# Editing a minibinder against GTP pyrophosphokinase

The target is a bacterial GTP pyrophosphokinase.

Target sequence: MLEKALILAAKAHTGQVDKGGAPYILHPIRVMLACEGEKEKIVALLHDTLEDTALTAADLRRAGFPEEIVQAVCCLTRGQKEDYMDYIARICENALAARVKYADLQDNLDIRRIPNPTERDFARIRKYEQAMKRITRSVKGGREHGALDTGTL

Starting binder: MKKIKIEFENEKEEKFFKEAAKIVVPLKKVFPGNDDLIIEIIKALVKDFPKKPPEMFEVLIEVLKNV

Predicted structure:
């Protein structure tokens, strides 16, 4: 499944570039590399495919991805008119999506890839830092039962 | 990595190559013994730049071989 997700994402993002002019697929790959779990890695690779490519949730199901994966990717896909912090709040309700969004925001906060950052770039970074605080609270809050739930396996 | 070849048309193309090369080593770590998969990713990256020097694919393959 992980290999399939990598190939699918790379093909779907073909021809796209980021703000710095690099091939867009490098972002999903970096986010995947920052995730530890296989489910998180698969979702990370696919997380922008529904937003930025012609792929649909039906395409992901047809490719054989489990519904948990498809739903997490849908959750990470912002609605056209959805308020950004409402979108973040909705992600906080899905543990898999939230863990992936944490890695996504870390990659987006890497200012080293922004040559000559402007005030608009810094404003966007401050928005991402606010989102990161909310996501961090959700990831740790859902597991704030100390080590009890994380230590029981 | 070998010394950078001068065949890049501009600084943007050189930047693209450097960013692509940075992910080859970590990808090999995640997919050990599956160089064919990583080669497919390199092919997909190179497709975005049909006007790139033909050496770009071979240089990225050399990066993969030296991991």
């Amino acid at each position: 499944m992980l290999e399939k997700a990598l190939i699918l994402a790379a093909k779907a993002h073909t021809g796209q570039v980021d703000k710095g002019g690099a091939p867009y697929i490098l972002h999903p790959i970096r986010v995947m590399l920052a995730c530890e779990g296989e489910k998180e890695k698969i979702v990370a690779l696919l997380h922008d495919t529904l937003e930025d490519t012609a792929l649909t949730a039906a395409d992901l199901r047809r490719a054989g991805f489990p519904e948990e994966i498809v739903q997490a990717v849908c959750c990470l896909t912002r609605g056209q008119k959805e308020d950004y912090m409402d979108y973040i709040a909705r992600i906080c309700e899905n543990a898999l999506a939230a863990r992936v969004k944490y890695a996504d925001l870390q990659d987006n906060l890497d200012i080293r890839r922004i040559p000559n950052p402007t005030e608009r770039d810094f404003a966007r970074i401050r928005k991402y830092e606010q989102a990161m605080k909310r996501i961090t609270r959700s990831v740790k809050g859902g597991r704030e039962h100390g080590a009890l739930d994380t230590g029981t396996l | 990595m070998k010394k950078i070849k001068i065949e890049f048309e501009n600084e943007k193309e050189e930047k693209f190559f450097k960013e692509a090369a940075k992910i080859v080593v970590p990808l090999k770590k995640v997919f050990p013994g599956n160089d064919d998969l990583i080669i497919e990713i390199i092919k997909a990256l190179v497709k975005d730049f049909p006007k790139k020097p033909p050496e770009m694919f071979e240089v990225l393959i050399e990066v993969l071989k030296n991991v």

All structures here are modeled, so every effect on binding is a prediction rather than a measurement.

## Trial 1

Each trial modifies the template, meaning the best design so far. The binder's loop residue D48 hydrogen-bonds to the backbone of target G15. Would D to Q at position 48 be considered an affinity-maturing change?

No, it erodes predicted affinity, and the template stands. The variant finds no reliable placement on the target. Longer, uncharged glutamine probably cannot reproduce aspartate's backbone bond.

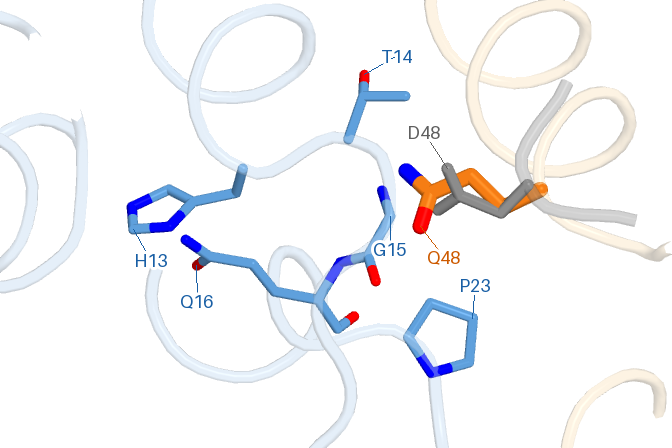
D to Q at position 48, overlaid on the template's pose near target G15 and P23, with the old side chain gray, the new one orange and target residues blue. These views use one predicted model apiece and draw its polar contacts as dashes; the text goes by what most predictions agree on, which may be fewer bonds.

## Trial 2

The binder's A44, in helix 2, has no consistent contact with the target. Could you tell me whether A to Y at position 44 improves affinity?

Yes, predicted affinity improves, and this variant becomes the template. Y44 rests against target A10 and K11, while binder E40 gains contact with target I7. The large ring likely covers surface that alanine cannot reach.

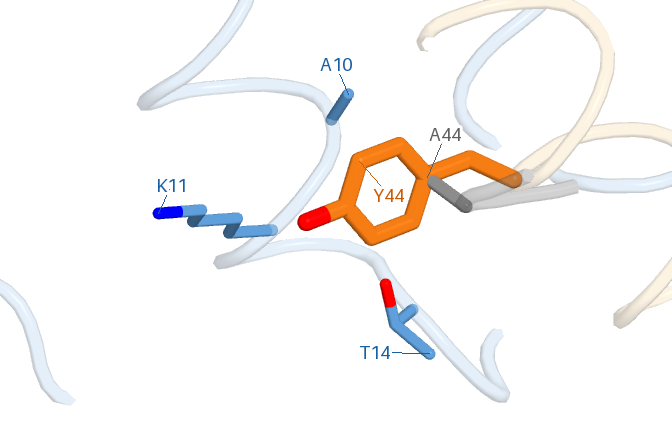
A to Y at position 44, beside target A10, K11 and T14.

## Trial 3

The binder's L37, in helix 2, lies against target E3, L6 and I7, while its loop residue K52 makes no lasting contact. What is your best estimate: do L to F at position 37 and K to Q at position 52 together strengthen, weaken or preserve binding?

They weaken it, by this prediction, and neither is kept. F37 meets the same three residues and Q52 stays unengaged, but binder L27 loses target I29. Neither edit can be blamed individually.

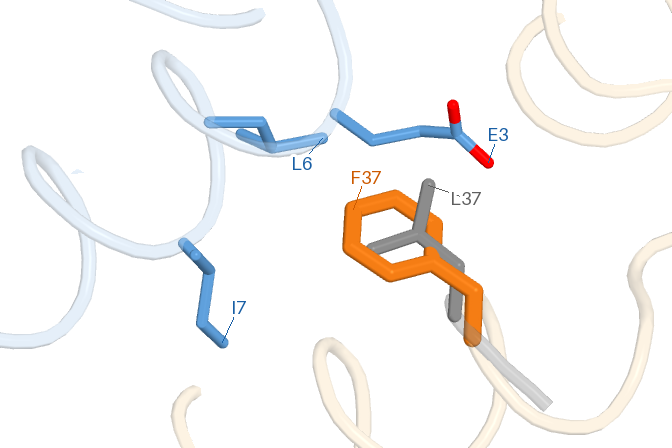
L to F at position 37, beside target E3, L6 and I7.

## Trial 4

The binder's I23, in helix 1, touches target I29 and L33, and its L37 touches E3, L6 and I7. Do I to V at position 23 and L to E at position 37 disrupt association?

Yes, modeled association is severely disrupted, and both are discarded. No dependable pose emerges. Valine shortens a hydrophobic contact, while glutamate brings negative charge near target E3 and two nonpolar residues. Either could contribute.

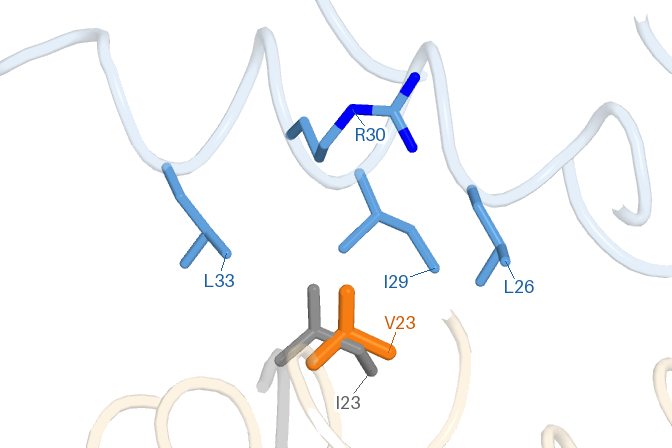
I to V at position 23, beside target L26, I29, R30 and L33.

## Trial 5

With Y44 in place, binder D48 contacts target T14 and P23 and bonds to the G15 backbone. Should I expect D to Q at position 48 to leave binding intact here, or change it?

Expect a change for the worse, so D48 stays. Q48 only grazes target G15, Q16, V17 and P23, and the hydrogen bond disappears. This target loop seems to suit the shorter, charged side chain.

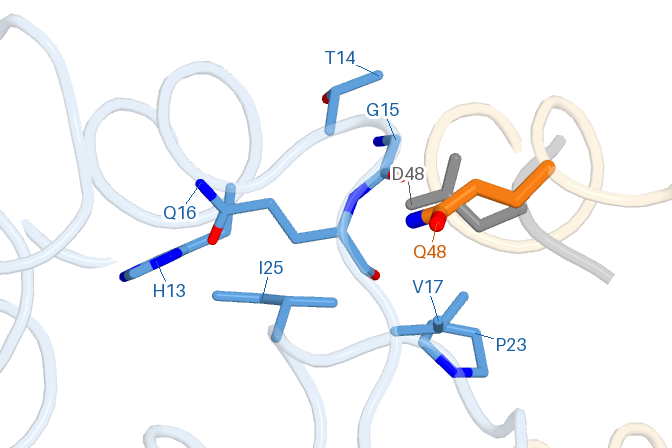
D to Q at position 48, near target T14, G15, Q16, V17 and P23.

## Trial 6

The binder's A20, in helix 1, just brushes target L26. Would A to L at position 20 count as affinity maturation?

No, predicted affinity erodes sharply, and alanine stays. L20 still only brushes target L26, while binder E40 loses I7 and binder D48 loses its packing against T14 and P23. The extra bulk may shift the binder without adding useful contact.

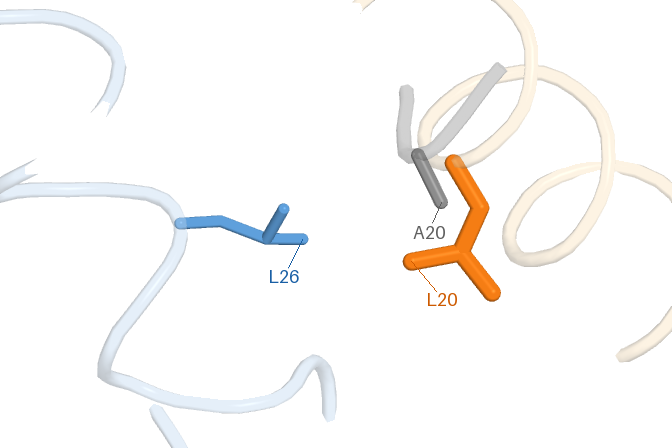
A to L at position 20, beside target L26.

## Trial 7

The binder's V30, in helix 1, lightly touches target L2, M32, L33 and K41. Its I41, in helix 2, sits against target L6 and I7. Would you tell me whether V to F at position 30 and I to H at position 41 improve affinity?

No, predicted affinity drops steeply, and the template holds. The model cannot place the variant with confidence. Polar histidine may suit the hydrophobic patch poorly, or phenylalanine may crowd the interface; this trial cannot separate the two.

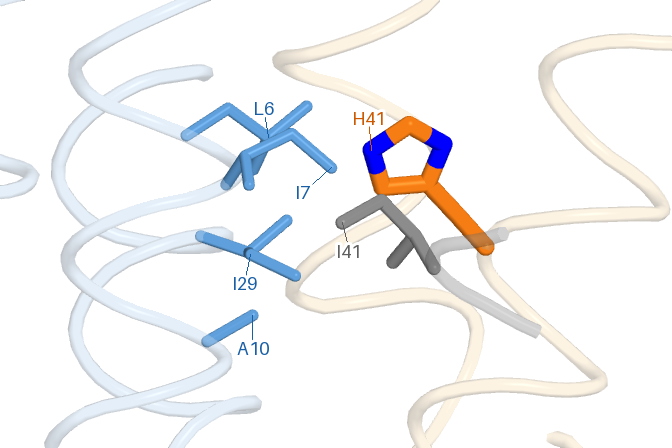
I to H at position 41, overlaid on the template's pose near target L6, I7, A10 and I29.

## Trial 8

The binder's L45, in helix 2, leans on target L26. By your best estimate, does L to K at position 45 strengthen, weaken or preserve binding?

It weakens binding greatly, by this estimate, so leucine remains. The variant has no convincing docked position. Lysine probably trades a leucine-to-leucine contact for a charge that is costly to bury.

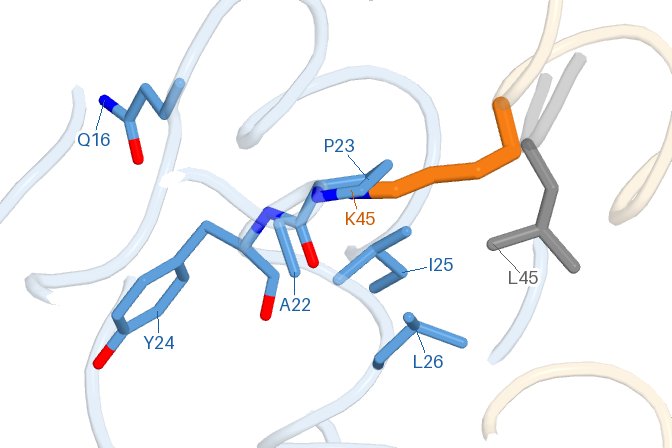
L to K at position 45, overlaid on the template's pose near target P23, I25 and L26.

## Trial 9

The binder's L37 meets target E3, L6 and I7. Does L to M at position 37 disrupt association?

Yes, predicted association suffers, and the edit is dropped. M37 touches the same three residues, so the contacts do not explain the loss. Methionine's flexible chain may fit less snugly.

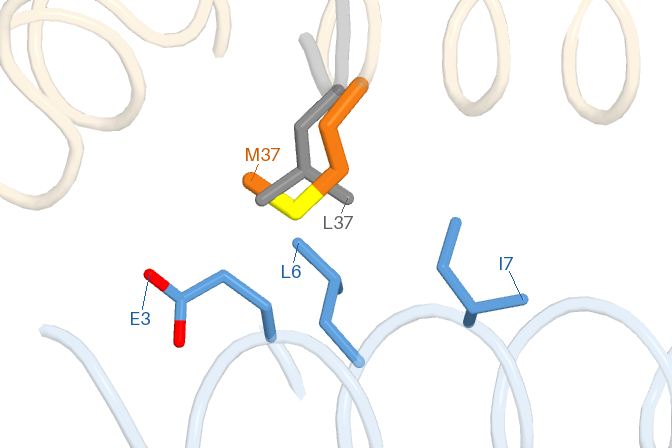
L to M at position 37, beside target E3, L6 and I7.

## Trial 10

The binder's loop residue F31 lies on target L2, E3 and L6. Should I expect F to L at position 31 to change binding or leave it intact?

The prediction is a large change for the worse, and F31 stays. The binding pose becomes uncertain. Leucine is also hydrophobic, which suggests that the ring's size and flat shape matter here.

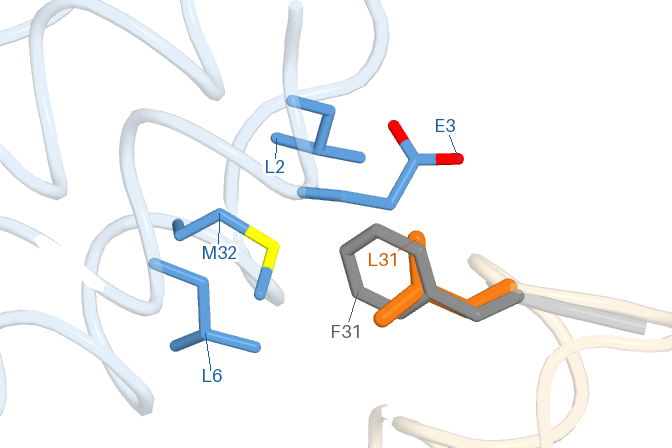
F to L at position 31, beside target L2, E3, L6 and M32.

## Trial 11

The binder's L27, in helix 1, contacts target I29. Would L to M at position 27 mature affinity?

No, predicted affinity stays about flat, and the template keeps leucine. M27 retains target I29 and also reaches L6, without evident benefit. Either medium-sized hydrophobic side chain appears adequate.

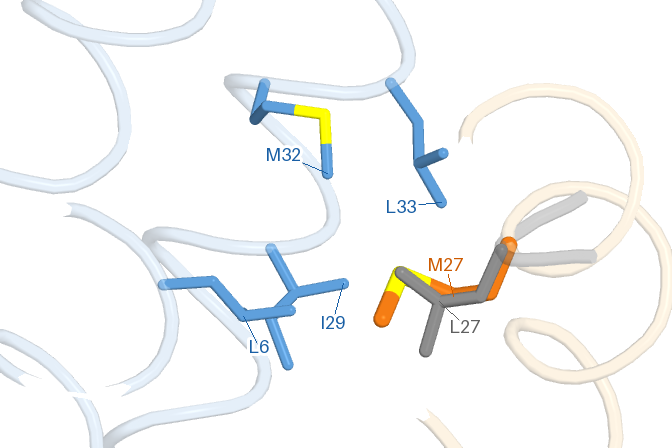
L to M at position 27, beside target L6 and I29.

## Trial 12

The binder's I23 nestles against target I29 and L33. I'd be obliged if you could say whether I to A at position 23 improves affinity.

No, computed affinity drops, so isoleucine is retained. A23 makes only glancing contact with target L26 and I29. A methyl group is probably too short to cover this nonpolar face of the target helix.

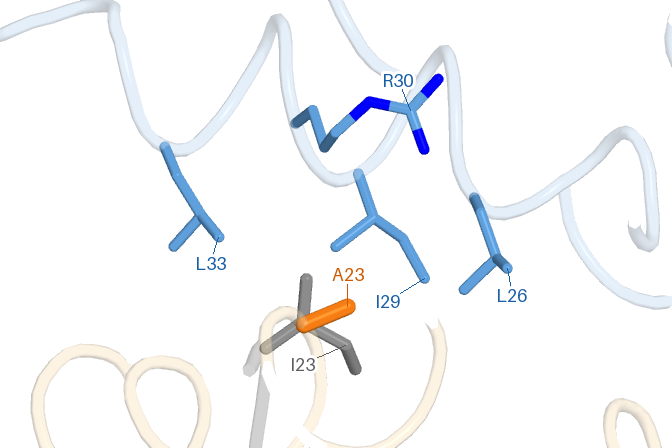
I to A at position 23, beside target L26, I29, R30 and L33.

## Trial 13

The binder's P26, in helix 1, touches target L33, and its L37 touches E3, L6 and I7. Would you estimate that P to G at position 26 with L to F at position 37 strengthens, weakens or preserves binding?

The pair strengthens it, by this estimate, and both enter the template. G26 scarcely reaches target L33, and F37 keeps leucine's partners. Binder I23 gains target R30 and binder V30 gains M32, while binder L27 loses I29 and binder E40 loses I7.

Removing proline may let helix 1 settle differently. F37 also appears in the weaker pair of trial 3, so its companion edit seems to matter, but neither edit is tested alone.

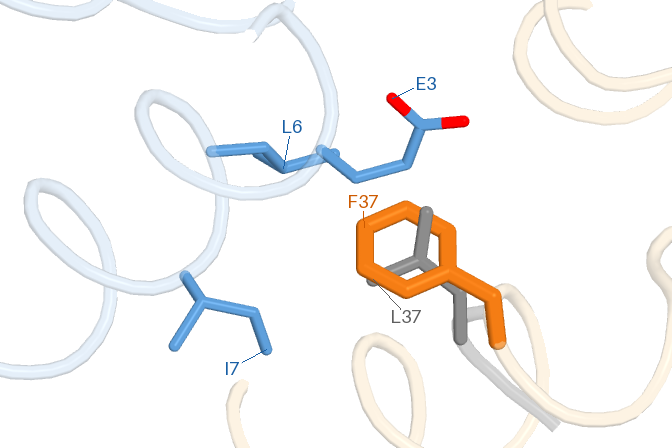
L to F at position 37, beside target E3, L6 and I7.

## Trial 14

In the new template, binder D48 still touches target T14 and P23 and bonds to the G15 backbone. Does D to Q at position 48 disrupt association now?

Yes, modeled association is impaired, and D48 stays. Q48 keeps only target P23. Binder Y44 gains hydrogen bonds to target T14 and the A10 backbone but loses K11; binder I41 loses I7, and binder K47 loses T14. The new bonds apparently cannot offset these losses and the missing bond to G15.

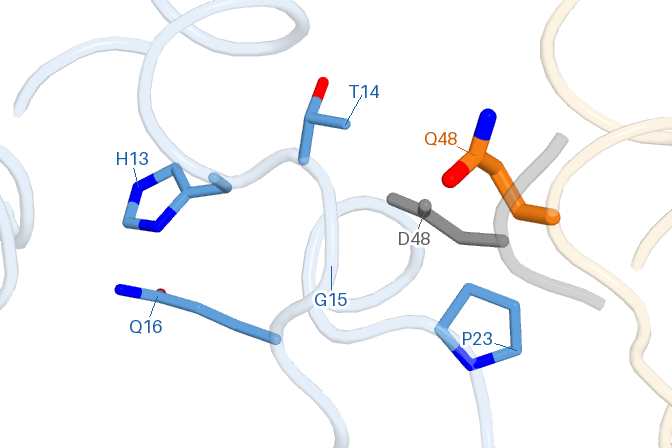
D to Q at position 48, near target T14, G15 and P23.

## Trial 15

The binder's E19, in helix 1, forms a salt bridge with target R30. Should I expect E to D at position 19 to leave binding intact?

Yes, predicted binding is essentially intact, and the template is unchanged. The shorter D19 loses the bridge and merely skims target R113. The bridge may be worth little, as is common for charge pairs exposed to water.

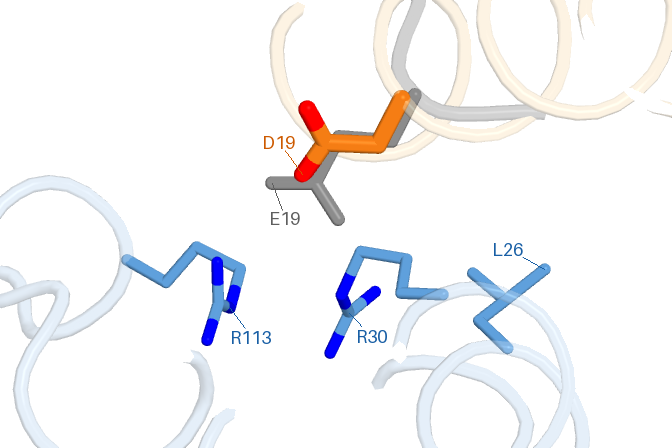
E to D at position 19, near target R30 and R113.

## Trial 16

The binder's F37 sits against target E3, L6 and I7. Would F to Y at position 37 be an affinity-maturing change?

No, it erodes predicted affinity badly, and F37 remains. Y37 keeps target E3 and I7 but loses L6, although binder L27 gains L6 and I29 and binder E40 regains I7. The added hydroxyl likely fits poorly in these nonpolar surroundings and displaces the ring.

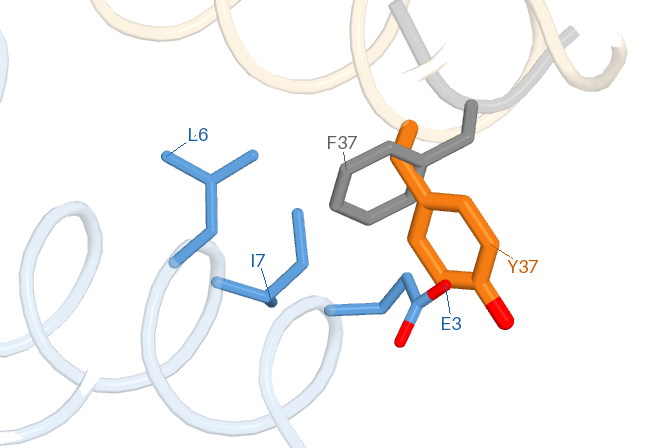
F to Y at position 37, beside target E3, L6 and I7.

## Trial 17

The binder's loop residue F49 rests on target P23. Could you tell me whether F to G at position 49 improves affinity?

Yes, predicted affinity improves, and the edit joins the template. G49 hardly touches target P23, but binder F16 moves from target G21 and A22 onto P23 and L26. Binder D48 adds packing against target G15, while binder V30 loses M32. Removing one ring plausibly makes room for another to seat better.

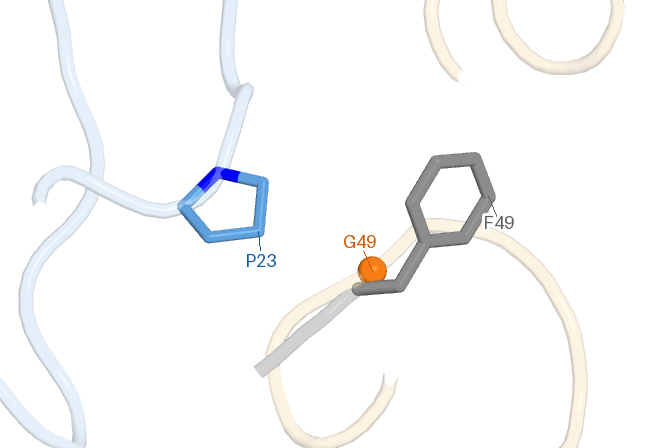
F to G at position 49, beside target P23.

## What this target wants from a binder

The best design carries G26, F37, Y44 and G49. It is predicted to bind far better than the starting binder, with a confidently modeled interface.

Final binder: MKKIKIEFENEKEEKFFKEAAKIVVGLKKVFPGNDDFIIEIIKYLVKDGPKKPPEMFEVLIEVLKNV

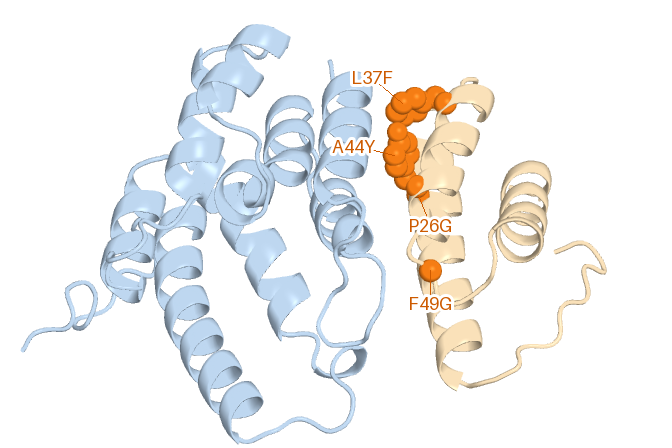
The final complex, with the target pale blue, the binder pale orange and side chains that differ from the start as orange spheres.

The predictions favor hydrophobic coverage of two target helices. On the first, binder F31, F37 and I41 surround target L6, and Y44 extends the contact to A10 and K11. On the second, binder F16, I23 and L45 converge on target L26, with I23 also reaching I29 and R30. At the neighboring target loop, binder D48 is preferred for its bond to the G15 backbone.

Small residues are favored at binder positions 20 and 49, while G26 and F37 are supported only as a pair. Position 27 tolerates methionine, and the salt bridge from position 19 appears dispensable.

The predictions argue against shrinking binder F31 or I23, enlarging A20, placing lysine at 45 or glutamine at 48, and using methionine or tyrosine at 37. Polar side chains on the hydrophobic patches look risky, though the evidence for glutamate at 37 and histidine at 41 comes only from paired edits.